# Mutating a minibinder against a PrcB C-terminal domain-containing protein

The target is a PrcB C-terminal domain-containing protein from an unclassified Microbacterium.

Target sequence: MPFGEAYTFEDIGEAGGPAWKVTIDQPRDMSAEILAAAVEKYGDDESYLAPSRPEAGTTFVGYTGTLERLLDTPMAPGYDLELAVVGSDGNTYNAIAFGVGGPEENIVNIAEMYAPATARFSDVQVVPEGVTAGQVLVTMRNTGERIYFGTPPAS

Starting binder: SPRRKNKLRVRFNEVMFELRVLLVKEPDNAGAKEIMAELEAALEDVEPPVGTGVPLDKADLDRFEALLTEAETRFLGR

Structure prediction before any mutation:
Amino acid sequence: MPFGEAYTFEDIGEAGGPAWKVTIDQPRDMSAEILAAAVEKYGDDESYLAPSRPEAGTTFVGYTGTLERLLDTPMAPGYDLELAVVGSDGNTYNAIAFGVGGPEENIVNIAEMYAPATARFSDVQVVPEGVTAGQVLVTMRNTGERIYFGTPPAS
Amino acid sequence: SPRRKNKLRVRFNEVMFELRVLLVKEPDNAGAKEIMAELEAALEDVEPPVGTGVPLDKADLDRFEALLTEAETRFLGR
């Protein structure tokens, strides 16, 4: 799936059918902007700034996207959808940077949605320094359906 | 159960961040390090298996919530 284009995940069960319409934007290194946002929020309080910096040898890779809930049943998107970053090395990274702030609401913090609700979200992952993100893998937990957004790394 | 799981996941994210803040101030706080490890392990117990659609056991959610409460009261002054 190209970045910026929508994919519709279906669900199984009593109210099965189209459940989530998802777009994913191009990932980027967000380390500098996450720290800048932390400085704006916390000032020079190092106790809060230190956790907002990636640990040595890592970076914060983040991305944004959109969600549309297509079912009438309420569901939190962070419960239904698993998000991972696919690095330039072909490895999949699923190490959520807990508590750091991206440019949109963190997907794990988005409350339950029901049709026709839409939301913008961000997700921030901890990735080894020197690895760039070419893809995002989205998995629908209930079905196991996996969709890669972005261009696969060259073989 | 998904509503409860999501609320507990939000608390987990907040608690883990605040424990990391505490460990900047008190890097030798072994109790905080231990409760963080217990919380990470407990999160895995409340994550649904991919592709099954099986709802989570209430007892697993109760234990996860109890750990969050313990972390908040023992270390975060709540």

Every structure and every change in binding described here comes from computation, not measurement.

## V10N/V24S/G51Y

What do two polar residues in the binder's first helix and a tyrosine in its loop do?

Prediction: They impair binding, and the variant has no reliable pose. In the incumbent, the best design so far, Val10 grazes the target's Val108 and Asn109, Val24 rests on its Ser47, Ala50 and Pro51, and Gly51 shares a backbone hydrogen bond with its Arg141. Lost hydrophobic packing or a crowded loop could be responsible.

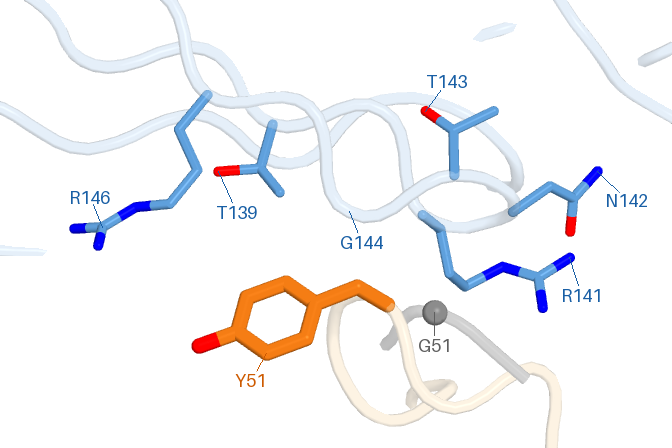
G51Y near the target's Arg141 and Asn142, with the old side chain gray, the new one orange and target residues blue. Only one of the repeated predictions is pictured each time, with dashes for its possible hydrogen bonds; the discussion ignores those that don't recur across predictions.

## R3N/V21I

How does the first helix take asparagine at position 3 and isoleucine at 21?

Prediction: This pair is expected to hurt, leaving the pose uncertain. Neutral asparagine cannot replace Arg3's salt bridge to the target's Glu112. Isoleucine also adds bulk where Val21 meets the target's Ser47 and Tyr48, so either mutation might be at fault.

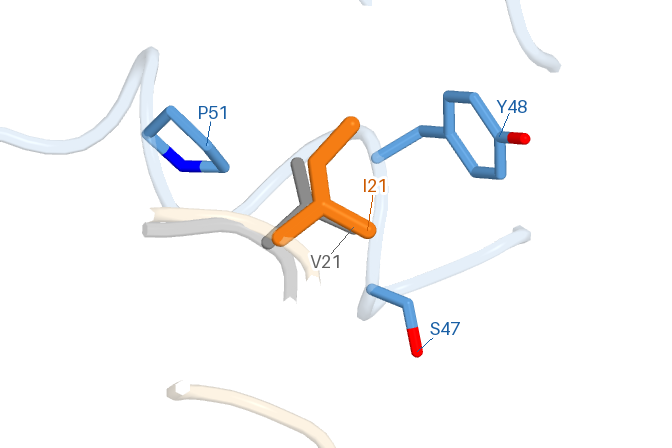
V21I beside the target's Ser47, Tyr48 and Pro51.

## N6I/V21K/G51T

What about isoleucine and lysine in the first helix, with threonine in the loop?

Prediction: Affinity is lower in the model, which settles on no convincing complex. The binder's Asn6 normally touches the target's Ala76. Along with that change, hydrophobic Val21 becomes long and charged, and Gly51 gives up backbone flexibility beside the target's Arg141. These effects cannot be separated.

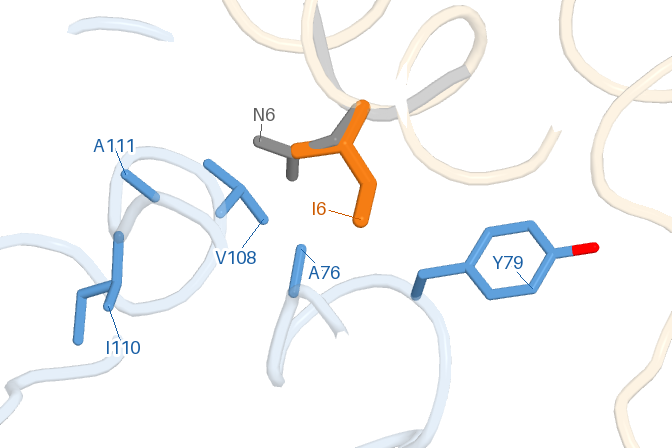
N6I laid onto the earlier design's pose, near the target's Ala76, Ile110 and Ala111.

## F17W/K25Y

Do larger aromatics suit the first helix?

Prediction: The variant underperforms in silico and cannot be placed with confidence. The binder's Phe17 nestles among the target's Tyr42, Tyr48, Pro51 and Gly99, where tryptophan may be too large. However, Lys25, which leans on the target's Ser47, changes too.

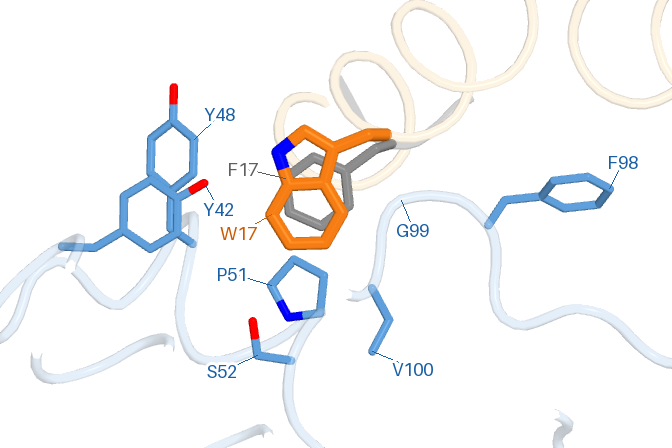
F17W among the target's Tyr42, Tyr48, Pro51 and Gly99.

## R20W/V24Q

What happens with tryptophan and glutamine one helical turn apart?

Prediction: The combination is deleterious, with no dependable binding mode. The binder's Arg20 hydrogen-bonds to the backbone of the target's Pro51 and Phe98, and both it and Val24 lie against that proline. A rigid ring and a longer polar side chain may fit this shared surface poorly.

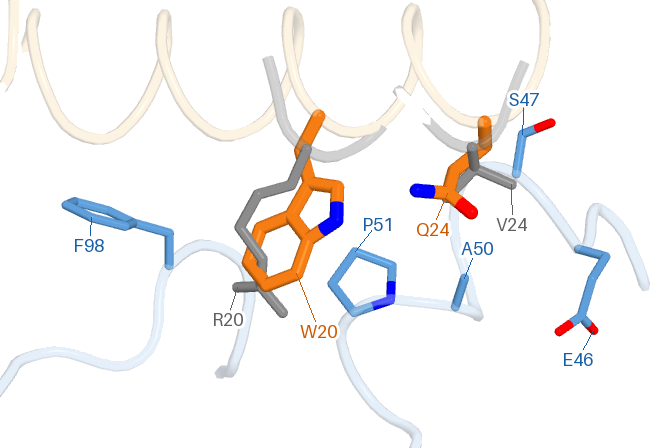
R20W/V24Q with the target's Ser47, Ala50, Pro51 and Phe98.

## P2L/F17V/V21S

How does the binder fare with leucine near its N-terminus and smaller residues at 17 and 21?

Prediction: Binding is impaired, and no clear pose emerges. Shrinking Phe17 and Val21 plausibly strips hydrophobic cover from the target's Tyr48, which both touch. Replacing Pro2, which sits on the target's Met75 and Tyr79, may contribute.

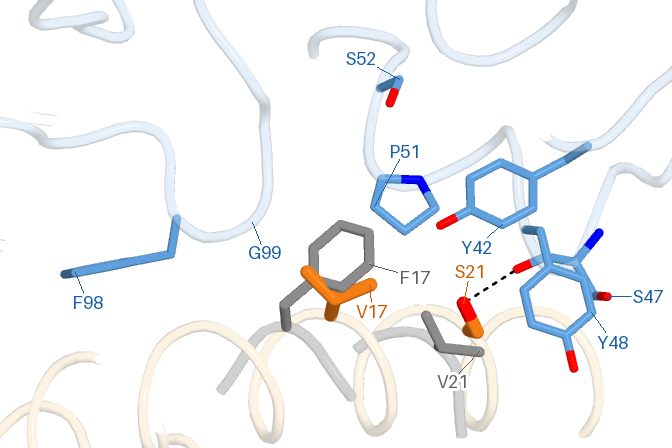
F17V/V21S near the target's Tyr42, Ser47, Tyr48 and Pro51.

## E47R

Does reversing a charge in the second helix matter?

Prediction: The mutation is neutral. The binder's Glu47 forms a salt bridge with the target's Arg141, while Arg47 pairs with the target's Glu82 instead. With both charges within reach, one ion pair apparently substitutes for the other. The incumbent stays.

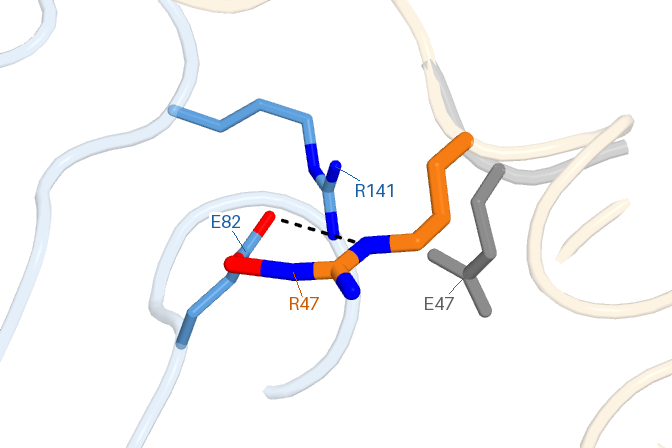
E47R with the target's Glu82 and Arg141.

## V21N

What does asparagine at position 21 do by itself?

Prediction: It lowers computed affinity, and the pose becomes unreliable. Here the effect belongs to one position: a polar amide seems a poor replacement for valine against the target's Ser47 and Tyr48. Isoleucine, lysine and serine also appeared here in weaker-ranked variants, consistent with a preference for a compact hydrophobic group.

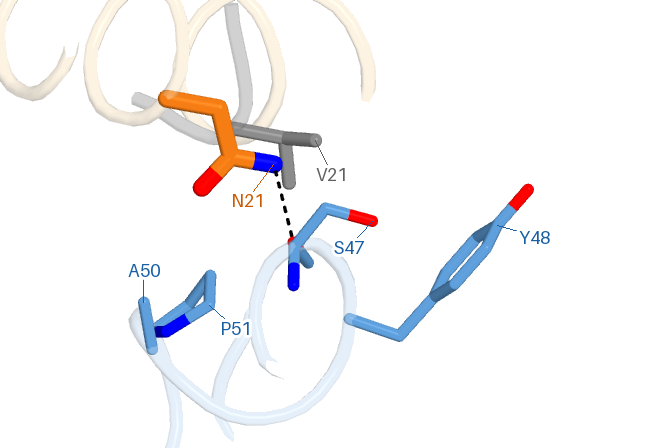
V21N beside the target's Ser47 and Tyr48.

## N6P/V50P

How do prolines fare in the first helix and the loop?

Prediction: Binding is essentially unchanged. The binder's Pro6 still touches the target's Ala76, and Pro50 adds the target's Glu82 and Thr139 to valine's contact with Arg141. Meanwhile, the binder's Pro2 leaves the target's Met75 and Tyr79, and its Glu47 loses the salt bridge. Gains and losses may cancel, and neither proline is kept.

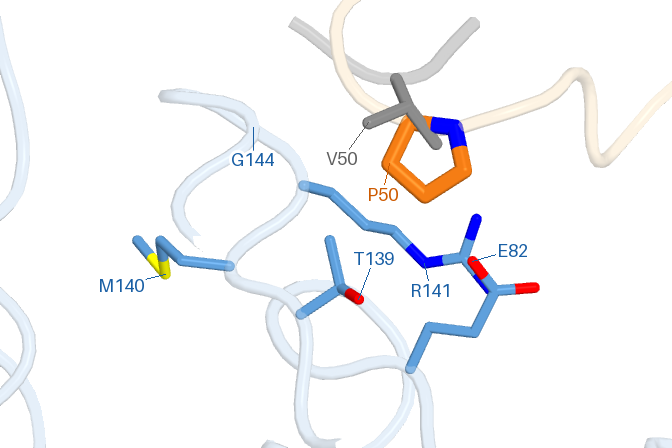
V50P near the target's Glu82, Thr139 and Arg141.

## R20A

What if the binder's Arg20 is trimmed to alanine?

Prediction: The effect is neutral. Alanine loses the hydrogen bonds to the target's backbone but still touches its Pro51. Elsewhere, the binder's Met16 reaches the target's Phe98 and Val50 gains the target's Glu82 and Thr139, while Pro48 slips off the target's Tyr79. Arginine's hydrogen bonds thus look dispensable, though the incumbent retains them.

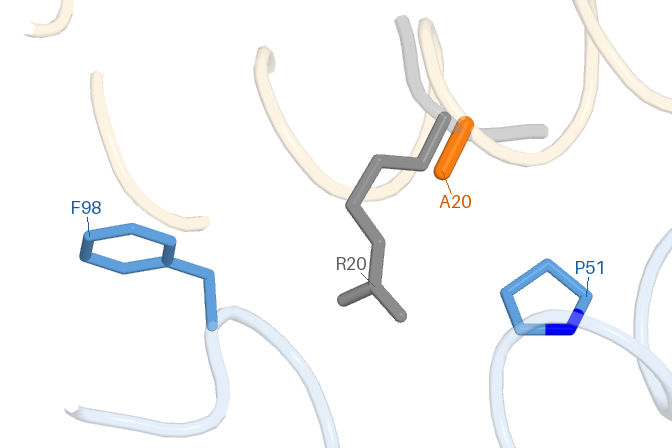
R20A with the target's Pro51 and Phe98.

## F12M/E18D/P48D

What comes of a methionine and two aspartates across the binder's helices?

Prediction: They are expected to hurt, and the complex is poorly defined. Phe12 loses the ring that meets the target's Phe98, and Glu18, only brushing the target's Tyr48, gets shorter. A charge also replaces Pro48, which lies against the target's Tyr79 and Arg141. Lost nonpolar packing is one possible cause.

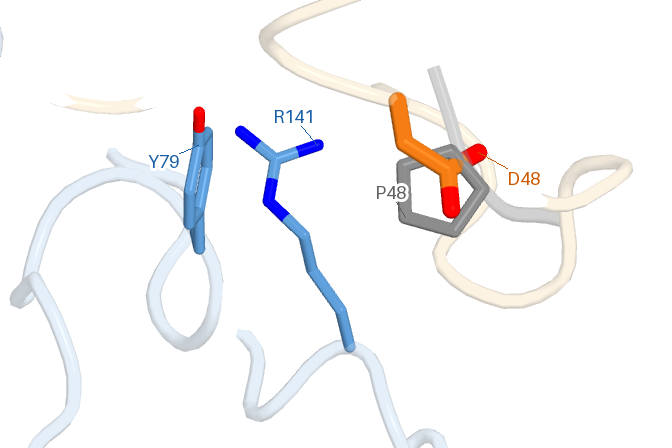
P48D near the target's Tyr79 and Arg141.

## E18Y/R20I/V50H

Can tyrosine, isoleucine and histidine improve on the incumbent?

Prediction: No, the variant underperforms in silico, without a trustworthy pose. Since alanine is tolerated at binder position 20, losing arginine's hydrogen bonds is an unlikely explanation by itself. Isoleucine's branching, or the new rings near the target's Tyr48 and Arg141, may be awkward to accommodate.

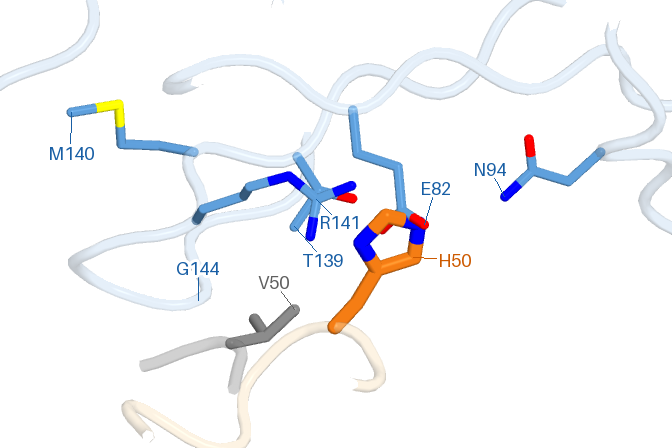
V50H laid onto the earlier design's pose, near the target's Glu82, Thr139 and Arg141.

## N6Q

Does one extra methylene at binder position 6 make a difference?

Prediction: Yes, it improves binding. Asparagine rests only on the target's Ala76, whereas glutamine also reaches Ile110 and Ala111 and hydrogen-bonds to the backbone of Asn109. The added length probably lets the same amide find a partner. The binder's Met16 and Glu40 also gain contact with the target's Phe98. This variant becomes the incumbent.

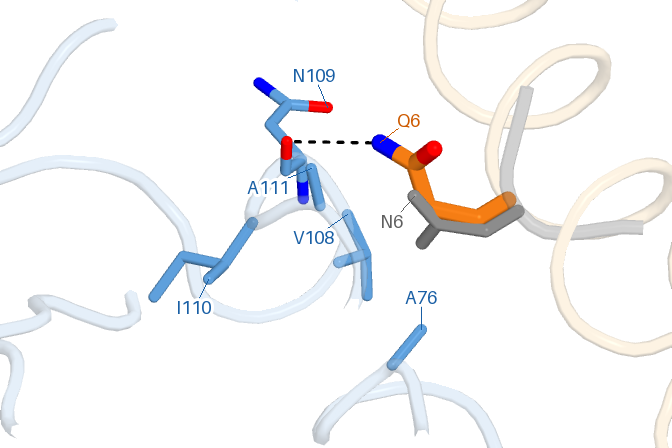
N6Q with the target's Ala76, Asn109, Ile110 and Ala111.

## F12K/E18L/L43Y

With Gln6 in place, what do lysine, leucine and tyrosine do in the helices?

Prediction: Together they are deleterious. The binder's Lys12 still meets the target's Phe98, though without an aromatic ring, and Leu18 skims the target's Tyr48 as glutamate did. Tyr43 has no persistent contact, where leucine grazed Phe98.

Elsewhere, the binder's Gln6 gains a hydrogen bond to the target's Val108 backbone and Asn13 reaches Phe98, but Glu40 leaves that ring and Pro2 leaves the target's Met75. These mixed changes identify no single cause.

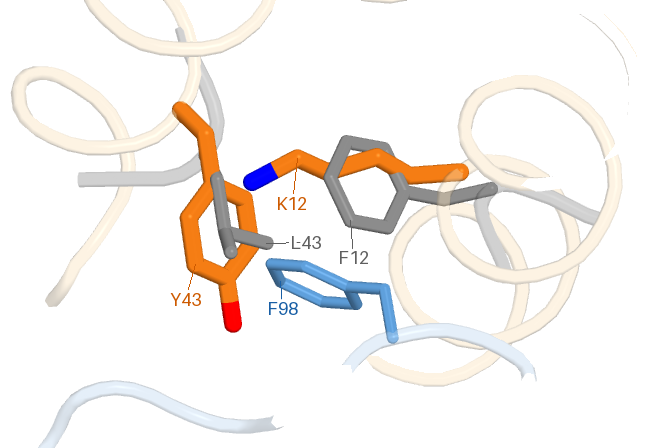
F12K/L43Y beside the target's Phe98.

## K5W/P49R/V50P

How about tryptophan in the first helix, with arginine and proline where the second helix meets the loop?

Prediction: This set is beneficial and becomes the incumbent. Where Lys5 touched only the target's Tyr79, the broad ring of Trp5 also covers Gly78 and Val108. The binder's Arg49, like the proline before it, hardly meets the target's Arg141, and Pro50 shifts from Arg141 to Thr139.

The binder's Gln6 adds a hydrogen bond to the target's Val108 backbone. Its Arg20 gains packing on the target's Phe98 but loses its bond to Pro51, and its Val24 leaves the target's Ala50 and Pro51. Tryptophan is a plausible contributor, but no variant isolates it.

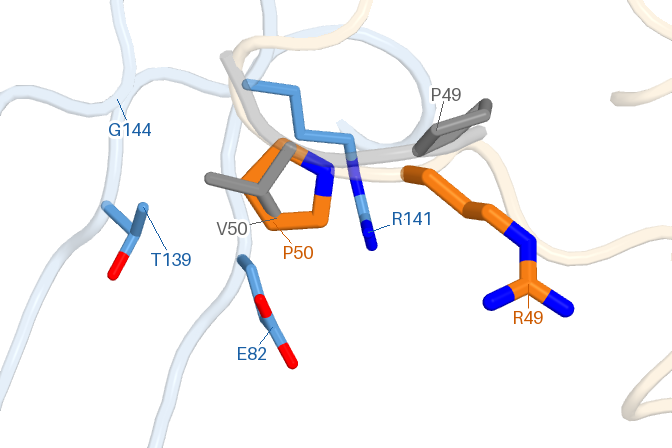
V50P/P49R near the target's Glu82, Thr139 and Arg141.

## V46I/P50V

What follows from isoleucine in the second helix and a return to valine in the loop?

Prediction: Modelled affinity is higher, and both mutations carry forward. The binder's Val50 lies against the target's Tyr79 and Arg141 instead of Thr139, and neighboring Gly51 gains a backbone hydrogen bond with the target's Asn142. Removing proline may let the loop settle better. Position 46 makes no lasting target contact before or after, so any effect there is probably indirect.

The binder's Val24 regains the target's Ala50. The improvement comes despite Trp5 losing the target's Gly78 and Val108, and Gln6 its bond to Val108.

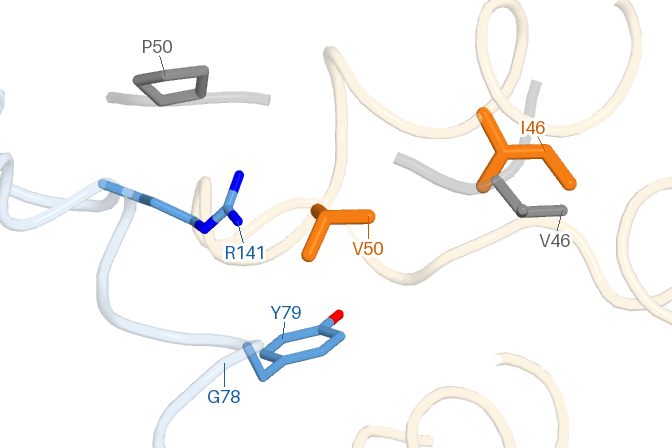
P50V/V46I near the target's Tyr79 and Arg141, with the old binder laid onto the new pose.

## R9K/E44W/E47D

What do two charge-preserving swaps and a tryptophan do?

Prediction: They impair binding severely. The binder's Lys9 keeps arginine's packing on the target's Val108 but loses its hydrogen bond to the Ile96 backbone. Asp47, shorter than glutamate, loses both Ile96 and the salt bridge to the target's Arg141. Trp44 does lie against Ile96, which Glu44 only brushed.

The binder's Gln6 also loses the target's Asn109, Ile110 and Ala111, though it bonds to the Val108 backbone and Arg20 bonds to that of Phe98. Keeping a charge seems insufficient when reach and geometry change, but no one mutation can be blamed.

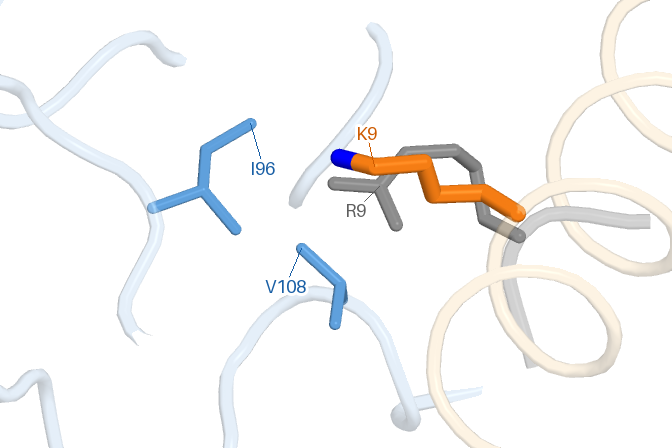
R9K beside the target's Ile96 and Val108.

## What the target wants

The best design carries K5W/N6Q/V46I/P49R. It far outperforms the start in silico, with a confidently modelled interface.

Final binder: SPRRWQKLRVRFNEVMFELRVLLVKEPDNAGAKEIMAELEAALEDIEPRVGTGVPLDKADLDRFEALLTEAETRFLGR

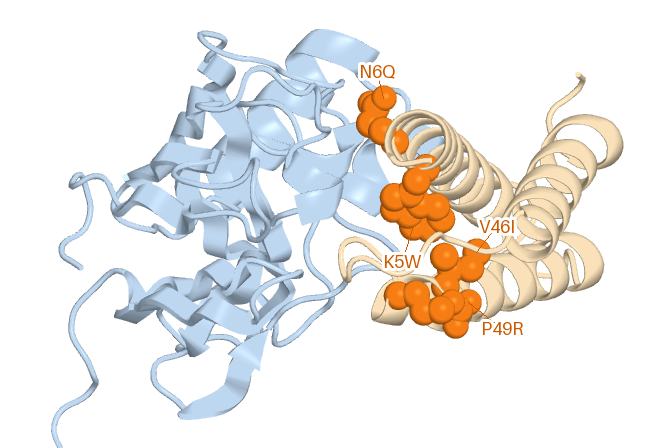
The final complex, with the target pale blue, the binder pale orange and side chains that differ from the start as orange spheres.

The predictions favor a first helix that combines hydrophobic packing with well-placed polar groups. Binder Phe17, Val21 and Val24 cover the target's helical patch of Tyr42, Ser47, Tyr48, Ala50 and Pro51, while Pro2 and Trp5 meet the target's Tyr79. Gln6 reaches the target's Asn109 backbone, and Arg9 reaches that of Ile96. The single-mutation evidence is clearest for a long amide at 6 and compact, nonpolar valine at 21.

Charge pairs support this core: binder Arg3 with target Glu112, and binder Glu47 with target Arg141. In the loop, the models favor Val50 against the target's Tyr79 and Arg141, with Gly51 bonding to its Asn142 backbone. In the starting design, position 20 tolerates alanine and position 47 arginine.

The predictions argue against asparagine at 21. More tentatively, since these mutations came in groups, they discourage resizing Phe17, making Val24 polar, replacing Phe12 or Gly51, and shortening the charged side chains at 9 and 47.